Design review of an antibody Fv against a gammaproteobacterial aminopeptidase

The target is an aminopeptidase from Gammaproteobacteria, possibly a single domain of it: MRKDKQKVIGEPMSDEQVAAFLNARPYADESVEQHILTRAYRGLRIEDFERFLVMFKAEGYDLNATDREGKTFLDTVRQHSRGEEYVAALEAAGAR

The starting Fv, with heavy and light chains each numbered sequentially: VH: DVQLVESGGGLVQPGGSRKLSCSASGFTFSESAMHWVRQAPEKGLEWVAYINRSGSEKYYADTVKGRFTISRDDPKNTLFLQMTSLRSEDTAMYYCVRLGPGPSGSVNYFWGQGTTLTVSS VL: DIVMTQATSSVPVTPGESVSISCRSSKSLSHYGVYTLVYWFLQRPGQSPQLLIYRASNRASGVPDRFSGSGSGTAFTLTISRLEAEDVGVYYCMQVSEAEYTFGAGTKLELK

Predicted structure:
């Protein structure tokens, strides 16, 4: 069953505002990568999400880090309806 | 304090092999991406290789592809560069370089002191 | 490959002056709109390089505020205001927007 991706509405962000998403940290024993990716996915327009992914990789984060069930973030997004642009962006950045 | 100590350089004949090591301390090694960067005598900096935090992604300069392999041993806080089919143009100081979070969410590129590799007959 | 060009290889300087060092990329460093993934390093004589500026304009921890960076797209500048004698050395720009990552050839600041 696919969940709908909610549309993010807002003004384009500066590079500094996008980079600030890299500072997000989980409350508990969640993967740092999974937490950052989830926050960015929920909070960024597709254009800003693409910019975020470049920064995420440039700062050494693993785009293919897995959650507790062994799923990559791409696996999760593929199950969302209306997430196709984000799937494409993740694949273009090297997600599996 | 962050420390990166490279080792394993020295003199090697053309066509030979050598494995460089970088011992890391003063930070959580497993949370940092790493680079190798080299500098030939009296020359500029040349990026050689990159490995992300998990080791799932590795990139190489075209000049070393197929000959060099970057790897990490997180339990031992050690970065490696395995070099084969060495050429005289590989002669350089090799630096281990940490890419990781700095204080207050900043970014930091911290460099070791380097180890010298000389490829010569 | 993205070529990073530092057109000036050497700049003679006098303490107290302001100096700007230029770096140009062979293509826009925009990748999905990101253009600031340029870093600046200083290598003082006999030393390992040190980070000065990350993401075009942010000073690294412990770097004096006389160092500033700017630029976007294909043109990037490092500015040193009120230069001090210990600021001499070779300055390198580096792009990390696309692998292969690349450095400029360096710009040497040396005392007149």
């Amino acid at each position: 069953m696919r969940k709908d991706k909610q549309k993010v509405i807002g003004e384009p962000m500066s590079d500094e505002q996008v980079a600030a998403f890299l500072n997000a940290r989980p409350y508990a024993d969640e993967s740092v990568e999974q937490h950052i990716l989830t926050r960015a996915y929920r909070g960024l327009r597709i254009e800003d999400f693409e910019r975020f992914l470049v920064m995420f990789k440039a700062e050494g984060y693993d785009l293919n880090a897995t959650d507790r069930e062994g799923k990559t973030f791409l696996d999760t997004v593929r199950q969302h309806s209306r997430g196709e642009e984000y799937v494409a962006a993740l694949e273009a950045a090297g997600a599996r | 304090d962050v420390q990166l100590v490279e080792s394993g350089g020295g003199l090697v004949q053309p066509g030979g092999s050598r494995k460089l090591s970088c011992s890391a301390s003063g930070f959580t090694f497993s949370e940092s991406a790493m680079h190798w960067v080299r500098q030939a005598p009296e020359k500029g900096l040349e990026w050689v290789a990159y490995i992300n935090r998990s080791g799932s992604e590795k990139y190489y300069a075209d000049t070393v592809k197929g000959r060099f392999t970057i790897s990490r041993d997180d339990p031992k806080n050690t970065l490696f560069l395995q070099m084969t089919s060495l050429r005289s143009e590989d002669t350089a100081m090799y630096y281990c370089v940490r890419l990781g979070p700095g204080p207050s969410g900043s970014v930091n590129y911290f460099w070791g002191q380097g180890t010298t590799l000389t490829v010569s007959s | 490959d993205i070529v990073m060009t530092q057109a000036t290889s050497s700049v003679p300087v006098t303490p107290g002056e302001s100096v700007s060092i230029s770096c140009r990329s062979s293509k826009s460093l925009s990748h999905y709109g990101v253009y600031t993934l340029v870093y600046w390093f200083l290598q003082r004589p006999g030393q390992s390089p040190q980070l000065l500026i990350y993401r075009a304009s942010n000073r690294a921890s412990g770097v004096p505020d006389r160092f500033s960076g700017s630029g976007s797209g294909t043109a990037f500048t490092l500015t040193i205001s009120r230069l001090e004698a210990e600021d001499v050395g070779v300055y390198y720009c580096m792009q990390v927007s696309e692998a292969e990552y690349t450095f400029g050839a360096g710009t040497k600041l040396e005392l007149k």

All structures here are predictions, and each outcome comes from comparing computed interfaces rather than from measurement.

Trial 1 pairs heavy N52H with light R55K and ranks far worse than the starting design. Heavy Asn52 only grazes the target's Gly60 and Asp62, while light Arg55 forms a salt bridge with its Glu59. The variant yields no reliable pose, so there are no new contacts to read. Lysine keeps the charge but has less reach and hydrogen-bonding capacity than arginine, and histidine adds bulk. Either could be responsible.

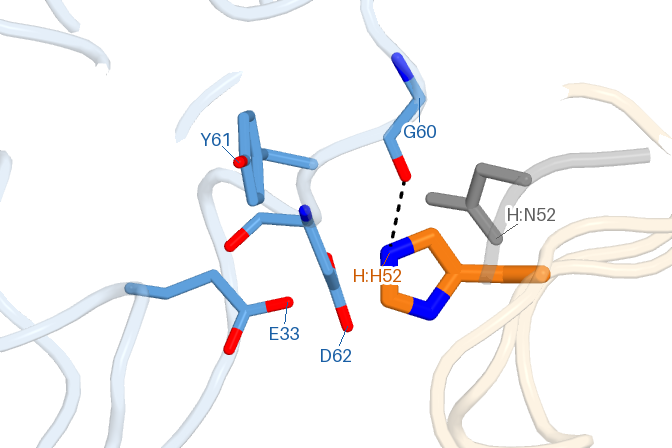
Heavy N52H near target Glu33, Gly60, Tyr61 and Asp62, with the old side chain gray, the new one orange and the target's residues blue. Throughout, dashed lines are the polar contacts of just the one model drawn; the text goes by what most predictions agree on, which may be fewer bonds.

Trial 2, heavy E57Y, scores far below the start. Heavy Glu57 in CDR-H2 lies at the fringe of the target's Lys57 and Asn64, and with tyrosine there the complex cannot be placed with confidence. The acid may complement the lysine from a distance, or the ring may not fit, but such faint contact does not explain so large a drop.

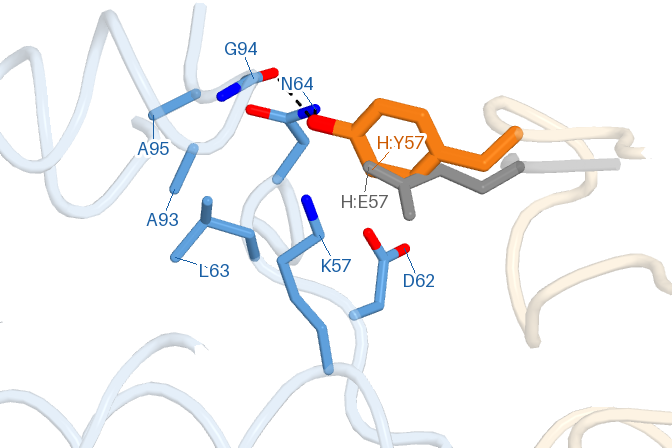
Heavy E57Y with target Lys57, Asn64 and their neighbors.

Trial 3 combines light L37F and light V96I, and the design ranks worse. Light Leu37 rests against the target's helical Val54 and Ala58, whereas phenylalanine meets Val54 and Met55. Light position 96 skims target Ala58 either way. Heavy Asn52 and light Tyr35 pick up packing on target Gly60 and Arg51, respectively, but heavy Leu99 and Val107 both leave target Glu59. The added bulk may lift CDR-H3 off the helix, though neither edit is tested alone.

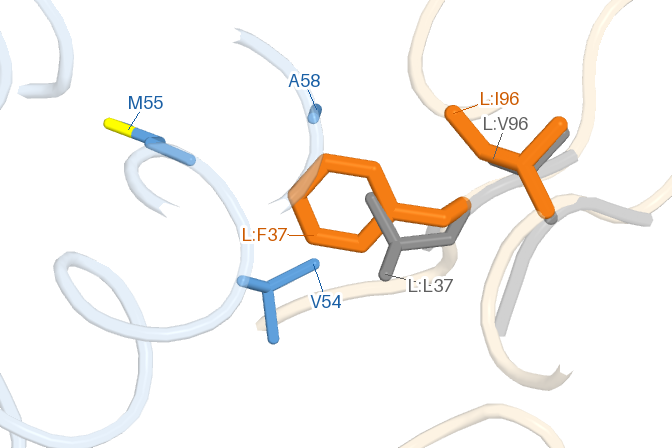
Light L37F and V96I by target Val54, Met55 and Ala58, with the old binder overlaid on the new pose.

In trial 4, heavy R53H scores below the start. Heavy Arg53 in CDR-H2 makes a salt bridge with the target's Glu33, lies against its Gly60 and Tyr61, and hydrogen bonds to Gly60 backbone to backbone. Histidine keeps the backbone bond and the Tyr61 contact, but packs and hydrogen bonds against Glu33 and no longer packs on Gly60. A short, mostly neutral ring seems a poor substitute for the charge pair.

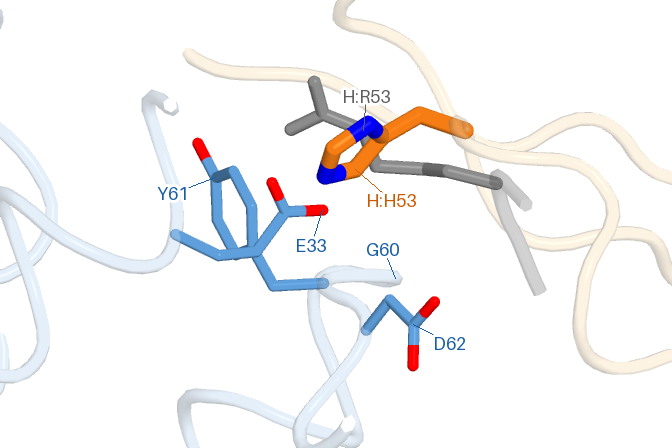
Heavy R53H among target Glu33, Gly60, Tyr61 and Asp62.

Heavy R53Y, in trial 5, ranks worse than the start. Tyrosine leans on the target's Glu33, Asp62 and Ala65, giving up both the salt bridge and the backbone bond to its Gly60. The ring finds surface to cover, but that apparently does not repay the lost polar interactions in an acidic corner.

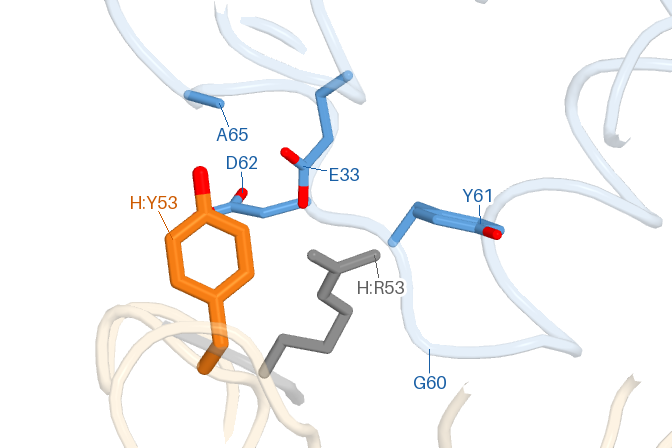
Heavy R53Y with target Glu33, Gly60, Tyr61, Asp62 and Ala65.

Trial 6 makes heavy G105V and light S57A, which together score below the start. Heavy Gly105 in CDR-H3 brushes the target's Asn23, while valine holds no lasting contact. Light position 57 stays clear of the target as serine or alanine. Valine could restrict a loop shape that glycine permits, but the contacts leave the cause open.

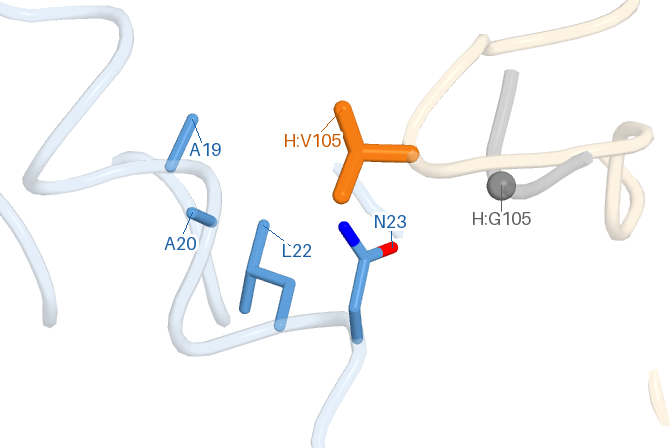
Heavy G105V near target Ala19, Ala20, Leu22 and Asn23.

Trial 7 is light Y35S, which scores above the start and becomes the current lead. Light Tyr35 in CDR-L1 hardly reaches the target's Asp15, whereas with serine the position forms a backbone hydrogen bond to it. Removing the ring plausibly lets the loop settle closer to this helical acid. The gain comes even though heavy Val107 loses its packing on target Glu59.

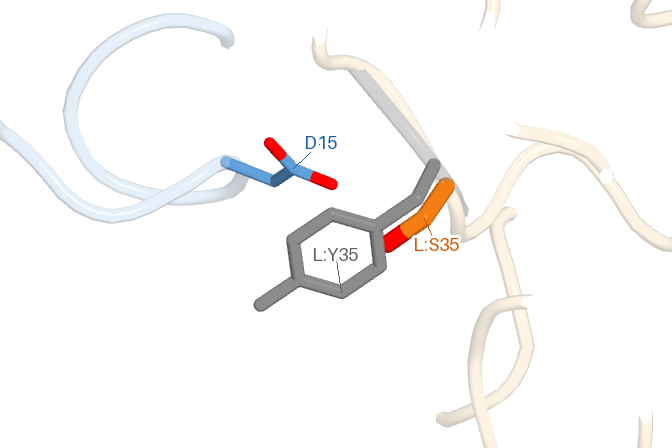
Light Y35S beside target Asp15.

With light N58Y, trial 8 ranks far worse than the current lead. Light Asn58 in CDR-L2 hydrogen bonds to the target's Glu16, and tyrosine merely lies against it. Heavy Val107 returns to target Glu59, but heavy Arg53 loses its backbone bond and packing with target Gly60, and heavy Ser54 stops packing on target Asp62. A ring in place of the small amide appears to disturb the fit as far away as CDR-H2.

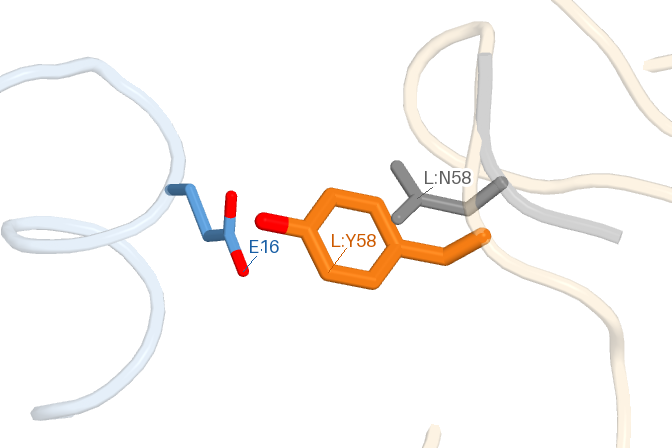
Light N58Y beside target Glu16.

Trial 9 brings heavy P101L and heavy G105Q into CDR-H3 and scores far below the current lead. Heavy Pro101 and Gly105 only skirt the target's Arg25 and Asn23, respectively. After the edits the pose shifts: heavy Leu101 packs on target Ala58, it and heavy Gly102 form backbone bonds to that residue, and heavy Gln105 grazes target Glu59. Heavy Pro103 also meets target Ala19 and Leu22. However, heavy Arg53 loses its salt bridge to target Glu33 and heavy Ser54 lets go of target Asp62, suggesting that these CDR-H2 anchors outweigh the new contacts.

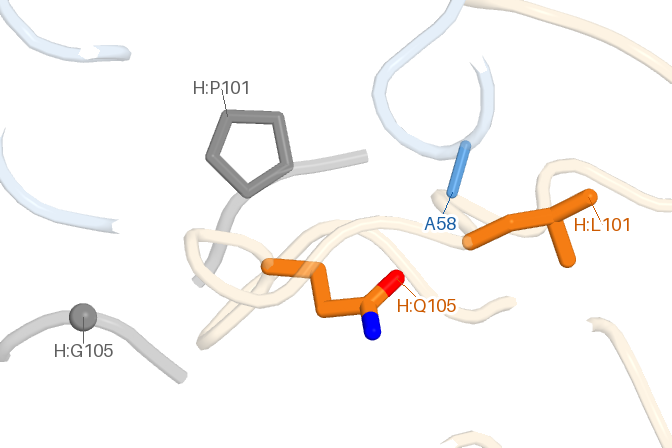
Heavy P101L and G105Q with target Ala58, the old binder overlaid on the new pose.

Light H31Y, in trial 10, ranks about level with the current lead and is not kept. Histidine and tyrosine both sit against the target's Val54. Either flat ring seems able to cover this small hydrophobic side chain.

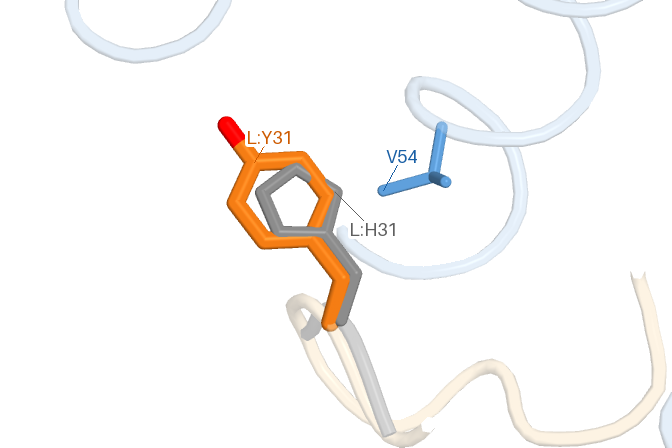
Light H31Y beside target Val54.

Trial 11 joins heavy Y50W to light R55K and ranks far worse than the current lead. Heavy Tyr50 is in marginal contact with the target's Lys57 and Gly60. Light Arg55 here bridges target Glu16 and Glu59 and rests on Ala19. No dependable pose emerges for the variant. Sharing R55K with trial 1 casts suspicion on lysine, which is less suited to spanning acids, but both trials also enlarge a heavy-chain residue, so the cause is not isolated.

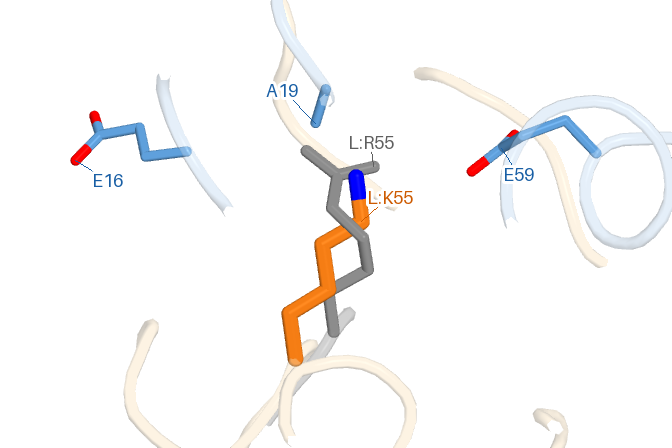
Light R55K among target Glu16, Ala19 and Glu59.

In trial 12, light G33D scores below the current lead. Light Gly33 lies just within reach of the target's Asp15 and Arg51. Aspartate packs against Arg51 without forming a salt bridge, and CDR-L1 rearranges its contacts. Light Tyr32 moves to target Glu50 and Arg51, light Thr36 gains a backbone bond to target Asp15, and light Tyr32 and Val34 both leave target Val54. The acid may cost hydrophobic cover without earning a charge pair.

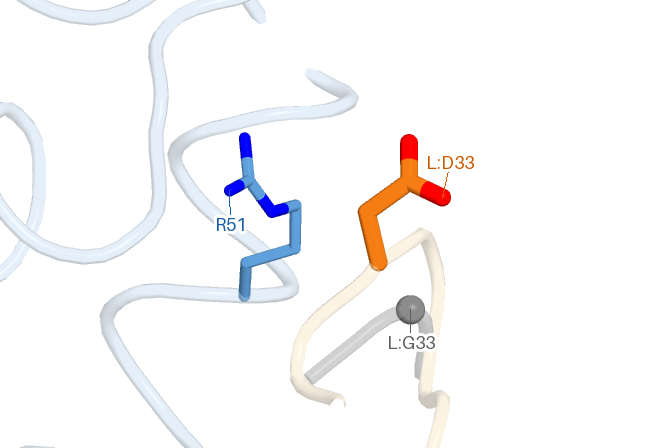
Light G33D beside target Arg51.

Trial 13, heavy R53M, ranks worse than the current lead. Methionine only packs on the target's Asp62, abandoning arginine's contacts with Glu33, Gly60 and Tyr61, although heavy Val107 regains target Glu59. Methionine is long and flexible but uncharged. Taken with histidine and tyrosine, it suggests that this position needs positive charge as well as reach.

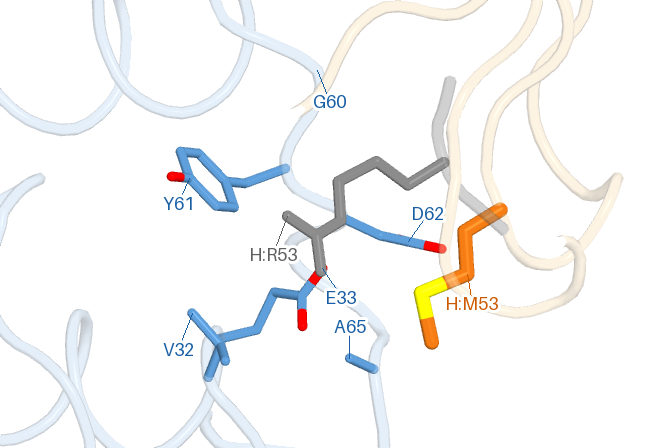
Heavy R53M with target Glu33, Gly60, Tyr61, Asp62 and their neighbors.

Heavy Y59R and light A99S make up trial 14, which ranks better and becomes the current lead. Heavy Tyr59 grazes the target's Lys57, and arginine puts a like charge near it, normally an unfavorable arrangement. Light position 99 has no stable target contact before or after. Elsewhere, light Ser35 and Thr36 add hydrogen bonds to target Asp15, while light His31 and Tyr32 leave target Val54. The edited residues' own contacts do not account for the gain, and neither edit can be credited alone.

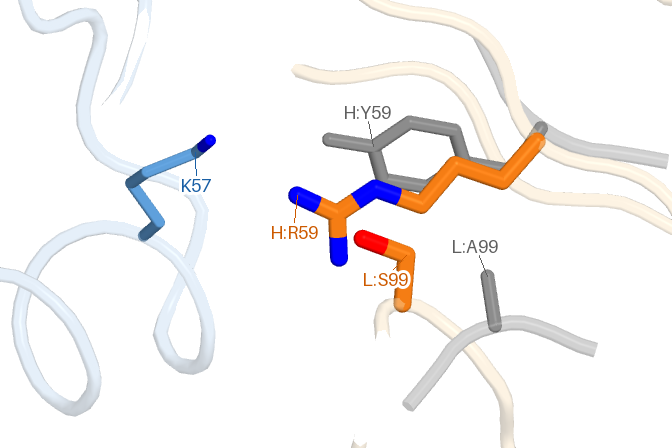
Heavy Y59R and light A99S, shown with target Lys57.

Trial 15 applies heavy S104T and heavy V107N and scores below the current lead. Heavy position 104 just reaches the target's Asn23 as serine or threonine. Heavy Val107, which packs on target Glu59 in this lead, gives way to an asparagine with no persistent contact. Losing that nonpolar contact is a possible cause, though it comes and goes between designs and the threonine may also contribute.

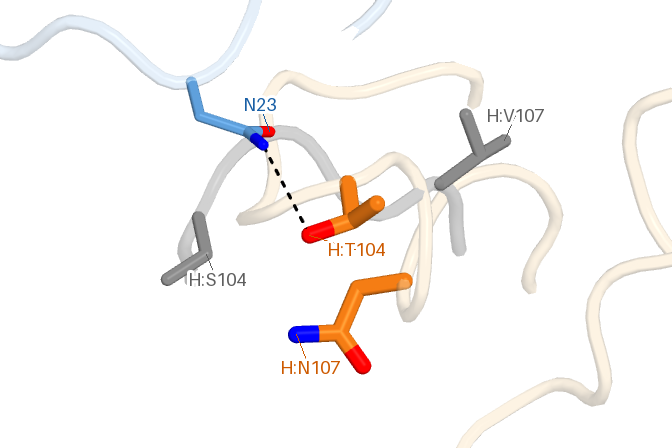
Heavy S104T and V107N with target Asn23, the old binder overlaid on the new pose.

Trial 16 pairs heavy R59Y with heavy L99I, and the result ranks worse than the current lead. Restoring tyrosine removes the like charge beside the target's Lys57 and leaves a glancing contact. Heavy Leu99 in CDR-H3 packs on target Glu59, which isoleucine scarcely reaches. Branching closer to the backbone may spoil that fit, although the reversion could share in the loss.

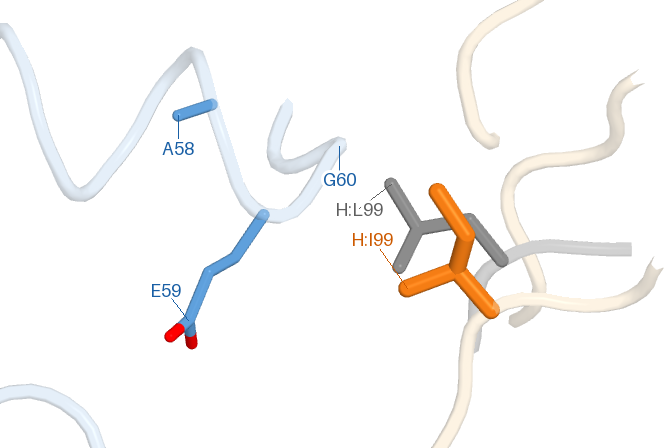
Heavy L99I by target Ala58, Glu59 and Gly60.

Trial 17 pairs heavy R59Y with heavy N108D, scores above the current lead and replaces it. Tyrosine again relieves the like-charge approach to the target's Lys57, while heavy position 108 has no steady target contact as asparagine or aspartate. The extra bonds from light Ser35 and Thr36 to target Asp15 disappear. Since the same reversion accompanies a loss in trial 16, the partner edit evidently matters. Asp108 might influence the shape of CDR-H3, but the contacts do not show this.

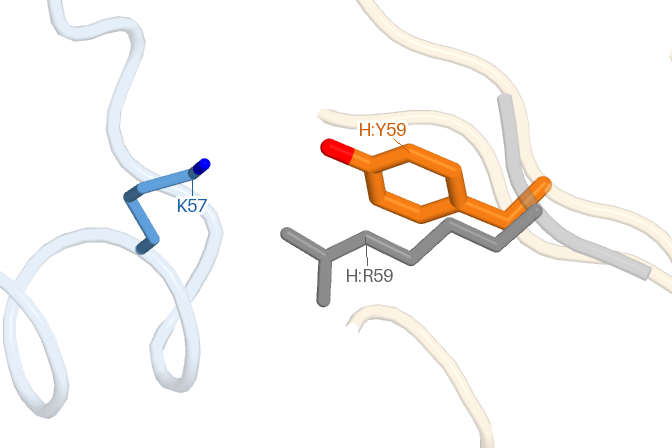
Heavy R59Y beside target Lys57.

In trial 18, light Y101F scores about the same as the current lead and is not carried forward. Light Tyr101 in CDR-L3 brushes the target's Ala58, and phenylalanine has no regular contact. Light Ser35 gains a hydrogen bond to target Asp15 and light Glu98 a salt bridge to target Lys57, with no net benefit. The hydroxyl appears dispensable.

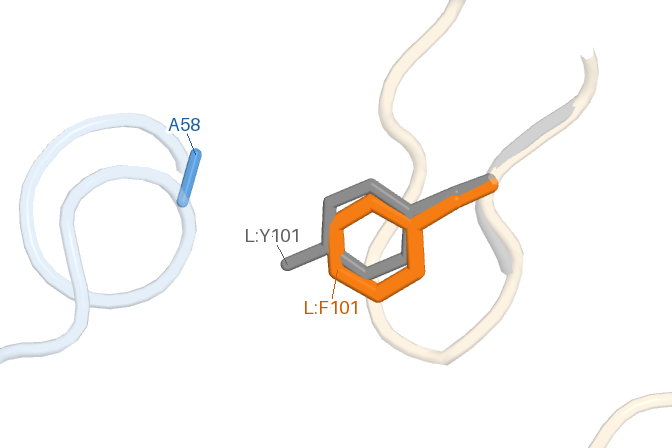
Light Y101F near target Ala58.

The best design is the one from trial 17, which ranks far better than the start and has a confidently predicted interface. It carries light Y35S, light A99S and heavy N108D, with heavy position 59 back at tyrosine.

Its sequence is: VH: DVQLVESGGGLVQPGGSRKLSCSASGFTFSESAMHWVRQAPEKGLEWVAYINRSGSEKYYADTVKGRFTISRDDPKNTLFLQMTSLRSEDTAMYYCVRLGPGPSGSVDYFWGQGTTLTVSS VL: DIVMTQATSSVPVTPGESVSISCRSSKSLSHYGVSTLVYWFLQRPGQSPQLLIYRASNRASGVPDRFSGSGSGTAFTLTISRLEAEDVGVYYCMQVSESEYTFGAGTKLELK

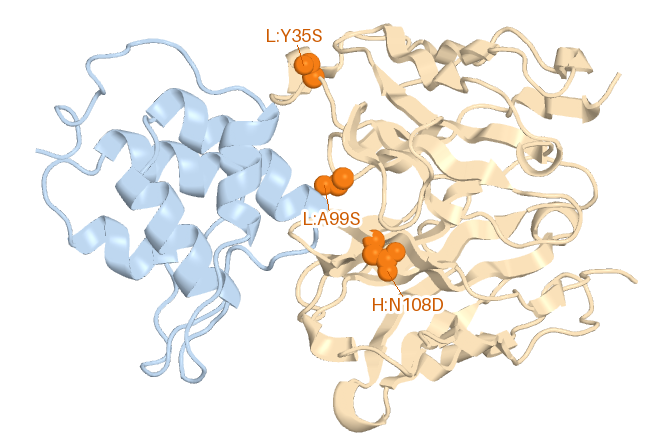
The whole final complex, with the target pale blue, the binder pale orange and side chains that differ from the start as orange spheres.

For this target, the predictions favor positive charges and small hydrogen-bonding groups facing its acids. Heavy Arg53 is the best-supported choice, pairing with target Glu33 and lying along Gly60 and Tyr61, while heavy Ser54 and Ser56 hydrogen bond to target Asp62. Light Arg55 spans target Glu16 and Glu59, light Asn58 supplies a small amide for Glu16, and light Thr36 a hydroxyl for Asp15. Beside it, light position 35 does better as serine than as tyrosine.

The modelled packing favors moderate aliphatic side chains: light Val34 on target Arg51, Val54 and Met55, light Leu37 on Ala58, and heavy Leu99 on Glu59. Light Ser99 and heavy Asp108 belong to the best design, though their separate contributions are unknown. The predictions argue against histidine, tyrosine or methionine at heavy 53, tyrosine at heavy 57 or light 58, and aspartate at light 33. On evidence from paired edits only, they also discourage lysine at light 55, added bulk at light 37, and replacing heavy Pro101 or Gly105, particularly where new CDR-H3 contacts come at the expense of the CDR-H2 anchors.